# Reading a nanobody interface through its mutants

The target is a DUF1566 domain-containing protein from Hyphomicrobiales: MRSSILSTLFLSFLLPVSAHAACITPDGAGFVLQGDEATSREHGLTWKRCAIGMEWDAGAQTCSGAARDLGLNEAIDYAGTKGGGWRVPTGQELETLILDTCEGPKIDSVAFPNIAATDFGDGALFWTSSEAMPDMFYFFDFTNGFFDMHSQGFHLSVLLVKDSARR

The starting binder is a nanobody of 119 residues: QVKLQESGGGLVQPGESLTLSCAVSVRDFDRYALGWYRQAPGKQREMVASIYSNGSTRYLDSVKGRFTVSRDNTKNTVKLQMNSLKPEDTAIYYCNALIIVNGDFYPYWGQGTQVTVSS

The site centres on target strands bearing Tyr138, Phe140, Phe146, Phe147, Asp148 and Met149, flanked by loops and helical residues. Numbering is sequential along each chain, and residues are the binder's unless assigned to the target. Every structure and outcome here is computed, with no experimental confirmation. Each mutant is built on, and compared with, the best design so far, called the template.

## 1. Two positions in CDR3

Imagine a binder differing only by Asp104→Asn + Tyr106→Leu. How would its affinity compare? It is predicted to be higher, and this mutant becomes the template. Asp104's hydrogen bond to target Gln92 disappears, while Leu106 grazes target Tyr138 where tyrosine had no steady partner. These contacts do not explain the gain.

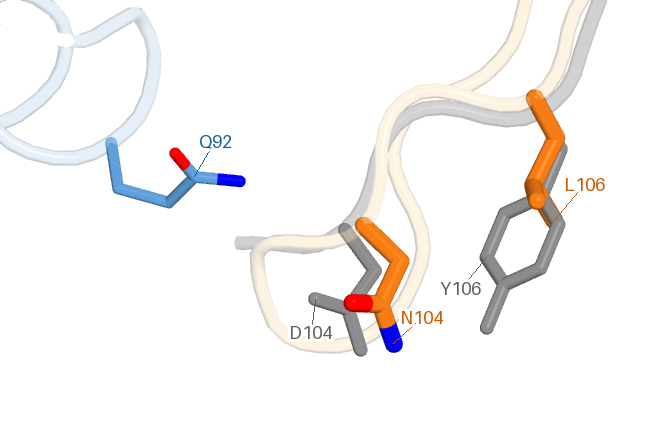
Asp104→Asn + Tyr106→Leu near target Gln92, with old side chains gray, new ones orange and target residues blue. These views use one predicted model apiece and draw its polar contacts as dashes; only those that persist from model to model count as bonds in the text.

## 2. Position 50 in CDR2

Would Ser50→Gly compromise the binder's hold? Yes, severely, the prediction suggests. Serine hydrogen-bonds to target Asp148, whereas the glycine mutant has no reliable placement. Losing the hydroxyl may deprive that carboxylate of a needed partner.

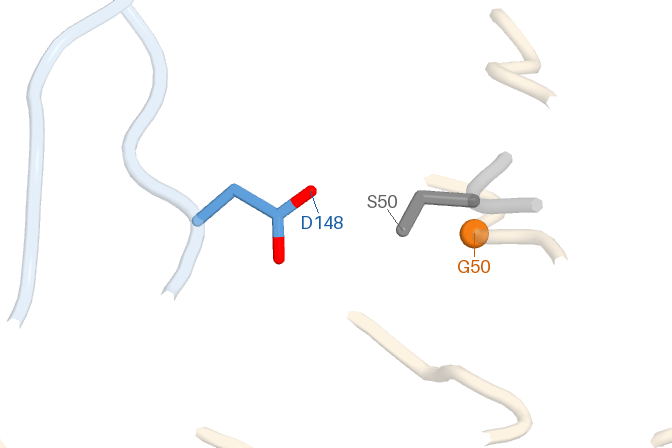
Ser50→Gly beside target Asp148.

## 3. Arginines in CDR1 and CDR2

How does Arg31→Leu + Arg58→Leu affect the bound state? It is stabilised in the model, and both mutations join the template. Position 31 has no steady contact either way. Position 58 trades a salt bridge with target Asp141 for packing on target Phe139, keeping target Leu125. Nearby, Leu60 reaches target Phe154 and Lys64 pairs with target Asp122. Leucine plausibly suits this greasy patch, though neither mutation is tested alone.

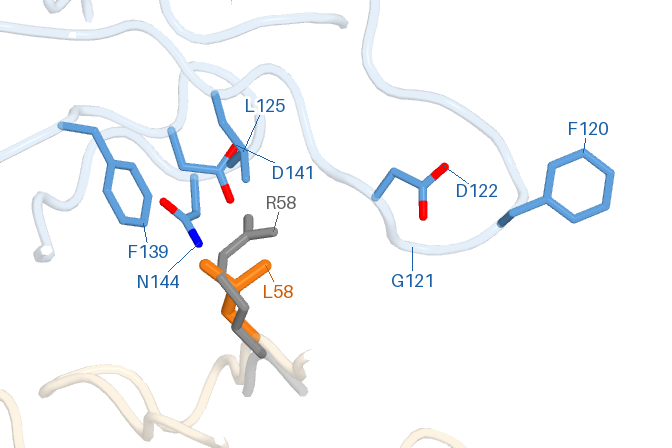
Arg58→Leu among target Leu125, Phe139 and Asp141.

## 4. Position 100 in CDR3

Would swapping the template for Ile100→Ser improve our hit? Yes, it is a predicted improvement, and serine is carried forward. Both side chains rest against target Phe147, so the contacts offer no clear explanation. A small polar residue may simply sit more comfortably here.

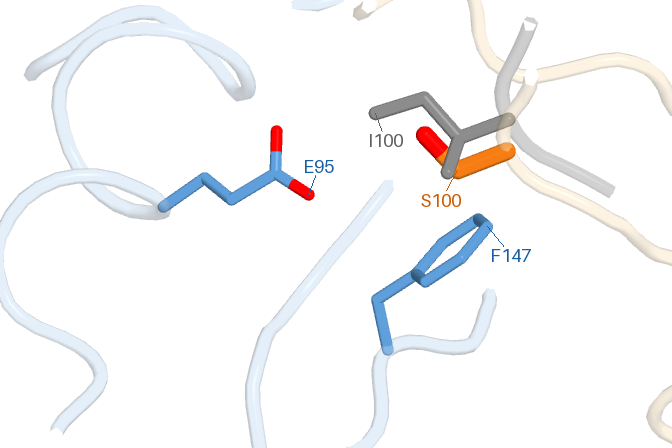
Ile100→Ser near target Glu95 and Phe147.

## 5. Position 52 in CDR2

Where does Tyr52→Leu leave affinity? Far lower, by prediction, so the template stays. Tyrosine packs against target Phe146 and Asp148 and hydrogen-bonds to the latter. Leucine offers neither ring nor hydroxyl, which may be why no convincing complex emerges.

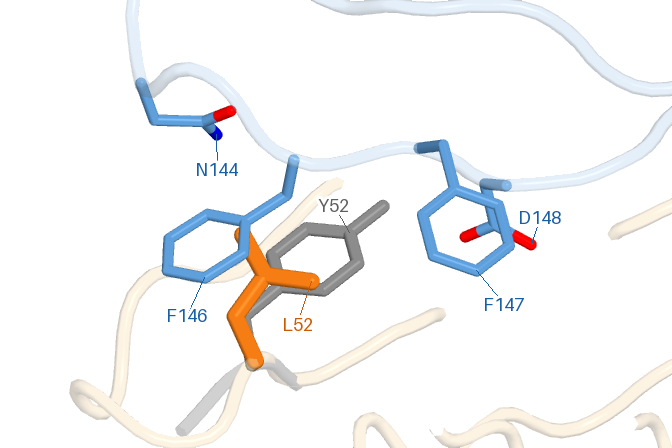
Tyr52→Leu, laid onto the template's pose, near target Phe146 and Asp148.

## 6. Position 96 in CDR3

Is Asn96→Trp likely to loosen the hold? Yes, the modelled hold is much weaker. Asparagine only brushes target Met149, while tryptophan presses on target Asp148 and Met149. Framework Tyr37 loses its hydrogen bond to the former and its packing on the latter. The bulky ring seems to displace a more useful neighbour.

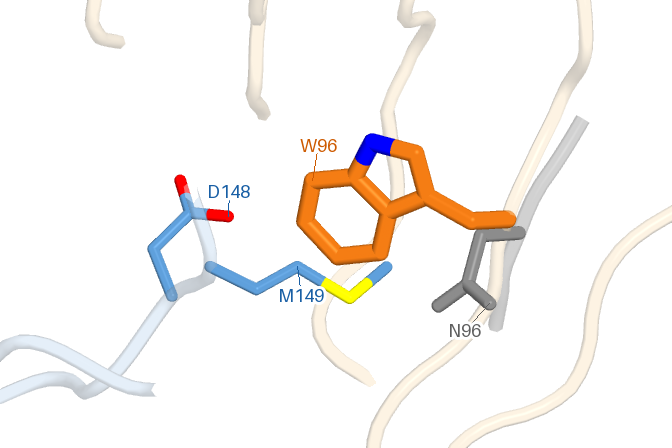
Asn96→Trp against target Asp148 and Met149.

## 7. Position 105 in CDR3

What does Phe105→Val do to the bound state? It is predicted to destabilise it. Phenylalanine spans target Gly91, Glu95, Tyr138, Phe140 and Phe147. Valine keeps the backbone hydrogen bond to target Tyr138 but packs only on that residue and target Phe147, probably leaving the pocket underfilled.

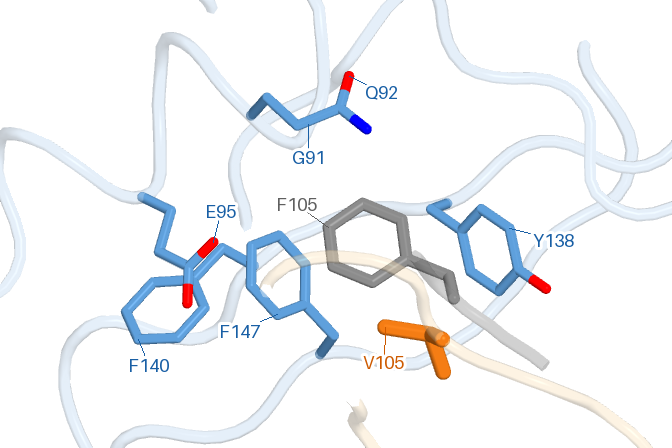
Phe105→Val among target Gly91, Glu95, Tyr138, Phe140 and Phe147.

## 8. Methionine in CDR2

Would Tyr52→Met make a better hit? No, it is a large computed setback, with no dependable binding arrangement. Methionine is long and flexible, but apparently cannot replace tyrosine's flat face against target Phe146 or its hydrogen bond to target Asp148.

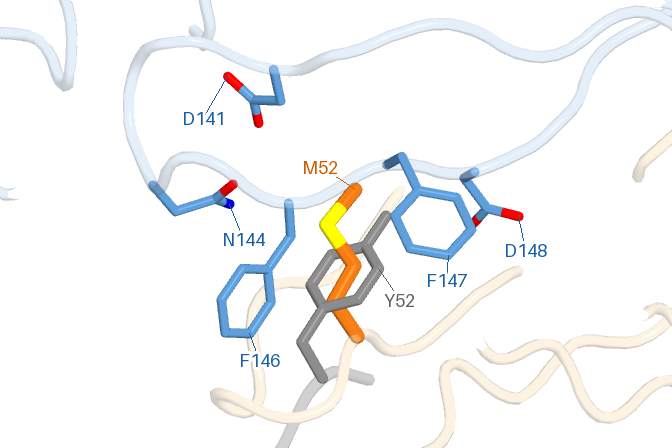
Tyr52→Met near target Phe146 and Asp148.

## 9. Position 106 in CDR3

Suppose the only change is Leu106→Lys. How does affinity compare? It is expected to be roughly unchanged, and the template keeps leucine. Either residue only skims target Tyr138, which probably explains the tolerance for a charge.

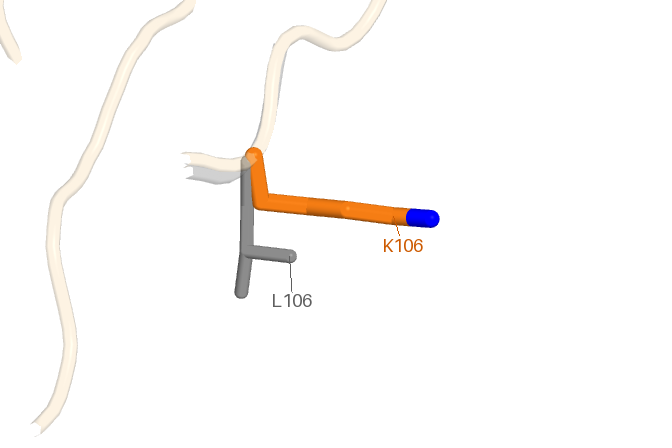
Leu106→Lys, with no target residue close enough to draw.

## 10. An amide and an acid

Would Tyr52→Gln + Asn104→Asp weaken the grip? Yes, greatly, in the model. Glutamine still touches target Phe146, but hydrogen-bonds to the backbone of target Phe147 instead of to target Asp148. Position 104 makes only glancing contact with target Gln92 either way. Given the other substitutions at 52, tyrosine's loss is the likelier cause.

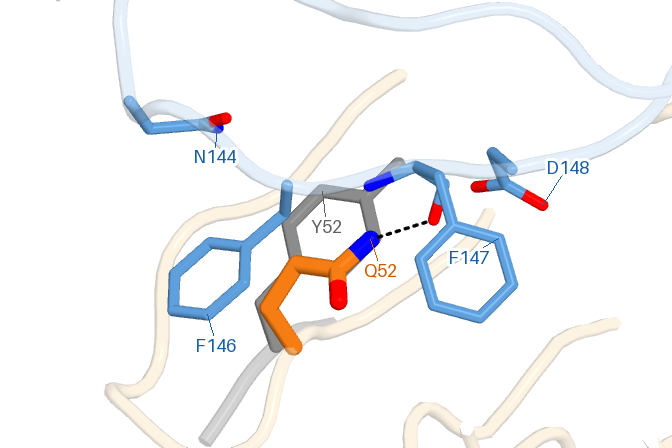
Tyr52→Gln beside target Phe146, Phe147 and Asp148.

## 11. Hydrophobic residues of CDR3

How does the bound state respond to Leu98→Val + Phe105→Arg? It is strongly destabilised in the prediction, which finds no trustworthy pose. Both original residues pack on target Phe147. Shortening one and putting a charge into the other's largely aromatic pocket could each contribute.

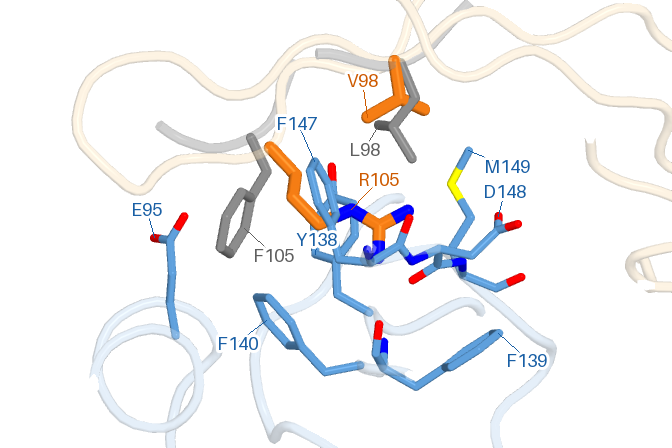
Leu98→Val + Phe105→Arg, laid onto the template's pose, around target Tyr138, Phe140 and Phe147.

## 12. Positions 58 and 100

Is Leu58→Arg + Ser100→Arg a step forward? No, it is a predicted setback. Arg58 regains its salt bridge to target Asp141 but gives up target Phe139. Arg100 keeps target Phe147 and forms a salt bridge to target Glu95. Such charge pairs may not repay the cost of shedding water, though the mutations' effects cannot be separated.

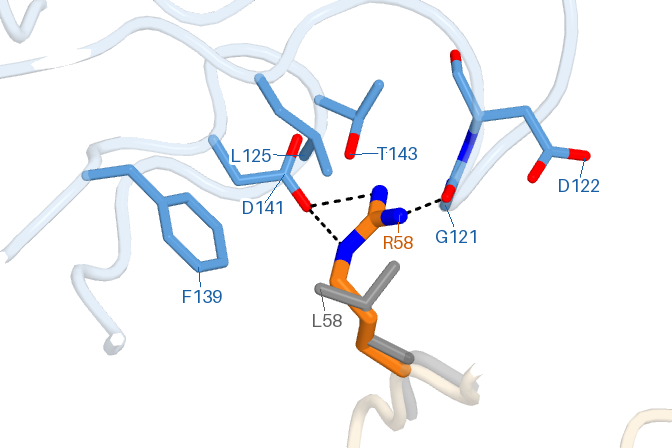
Leu58→Arg near target Leu125, Phe139 and Asp141.

## 13. Along the CDR3 loop

Picture a mutant with Ser100→Gly + Pro107→Arg. How would it bind? Its predicted affinity is far lower, and its placement is uncertain. In the template, Ser100 contacts target Phe147 and Pro107 lies on target Met149. Adding glycine and removing proline could both slacken the loop, and either may be responsible.

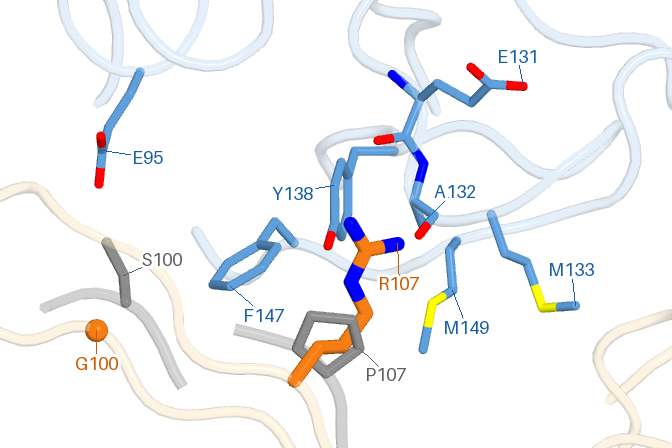
Ser100→Gly + Pro107→Arg, laid onto the template's pose, near target Phe147 and Met149.

## 14. A pair in CDR2

Does Tyr52→Gln + Leu58→Ile put the hold at risk? Yes, the computed loss is large. Here glutamine does hydrogen-bond to target Asp148 and touches target Phe146, but lacks tyrosine's packing on the aspartate. Ile58 keeps target Phe139 and loses target Leu125. A hydrogen bond from 52 seems insufficient without the ring, although isoleucine may share the blame.

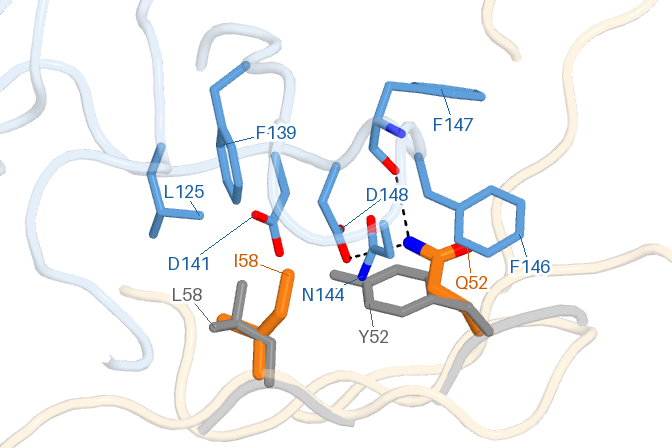
Tyr52→Gln + Leu58→Ile near target Leu125, Phe139, Phe146 and Asp148.

## 15. Positions 52 and 104

What is the impact of Tyr52→Leu + Asn104→Ala on the bound state? Heavy destabilisation is predicted, with no credible docking. Asn104 only grazes target Gln92, whereas Tyr52 engages target Phe146 and Asp148. Tyr52→Leu fares similarly alone, so it suffices to explain this result.

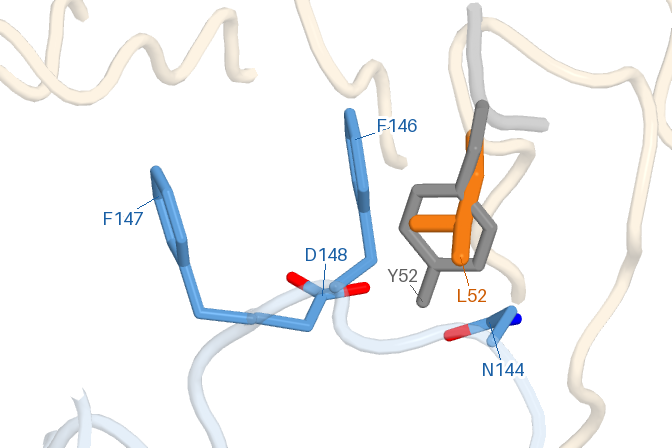
Tyr52→Leu near target Phe146 and Asp148.

## 16. Aromatic positions in two loops

Would adopting Tyr52→Leu + Phe105→Tyr improve the hit? No, the prediction is a major setback, without a reliable pose. An added hydroxyl at 105 might crowd the pocket by target Phe140. However, leucine at 52 is already this costly alone, so we learn little about Tyr105.

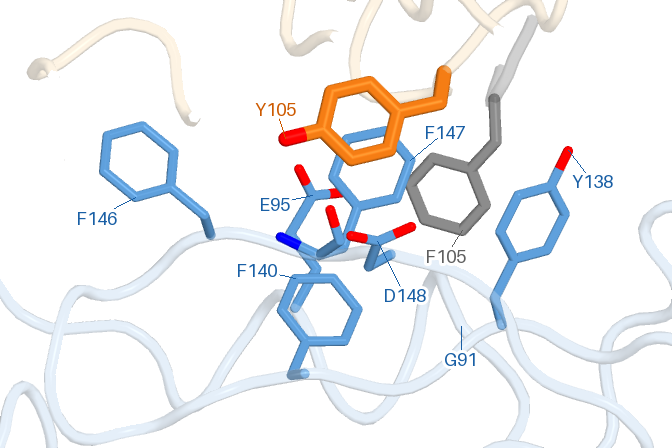
Phe105→Tyr, laid onto the template's pose, among target Tyr138, Phe140 and Phe147.

## 17. Branched side chains in CDR3

How would affinity change with Ser100→Ile + Phe105→Val? It is predicted to fall, so the template stands. Ile100 only brushes target Phe147, and Val105 loses target Gly91, Glu95 and Phe140. Gly103's backbone hydrogen bond to target Gln92 also disappears. The result fits the single mutants, which favour serine at 100 and phenylalanine at 105.

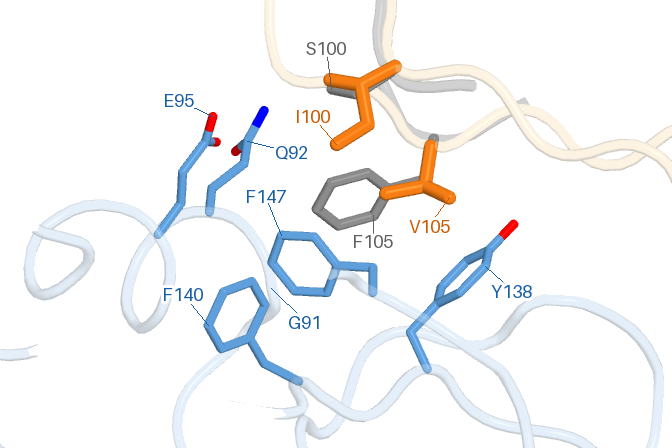
Ser100→Ile + Phe105→Val near target Gln92, Phe140 and Phe147.

## What this target wants

The best design is mutant 4, carrying Arg31→Leu + Arg58→Leu + Ile100→Ser + Asp104→Asn + Tyr106→Leu. It has a confidently modelled interface and is predicted to bind far better than the start.

Its sequence is: QVKLQESGGGLVQPGESLTLSCAVSVRDFDLYALGWYRQAPGKQREMVASIYSNGSTLYLDSVKGRFTVSRDNTKNTVKLQMNSLKPEDTAIYYCNALISVNGNFLPYWGQGTQVTVSS

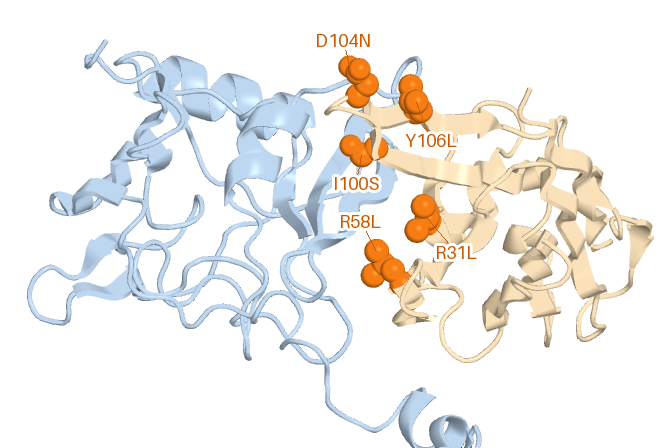
The final complex, with the target pale blue, the binder pale orange and side chains that differ from the start as orange spheres.

The predictions favour surrounding target Asp148 with hydroxyl groups from Tyr37, Ser50 and Tyr52, with the ring of Tyr52 against target Phe146. They also favour phenylalanine at 105, filling the pocket lined by target Tyr138, Phe140 and Phe147. Framework Arg45 and Trp109 cover target Met133 and Met136, although neither is mutated here.

Around this core, the models prefer serine to isoleucine at 100 and, on evidence from paired mutations only, leucine at 58 against target Leu125 and Phe139. Position 106 accepts leucine or lysine about equally. The predictions argue against replacing Tyr52, stripping the hydroxyl from Ser50, shrinking Phe105, crowding position 96, or installing arginines at 58 and 100 together for the sake of salt bridges.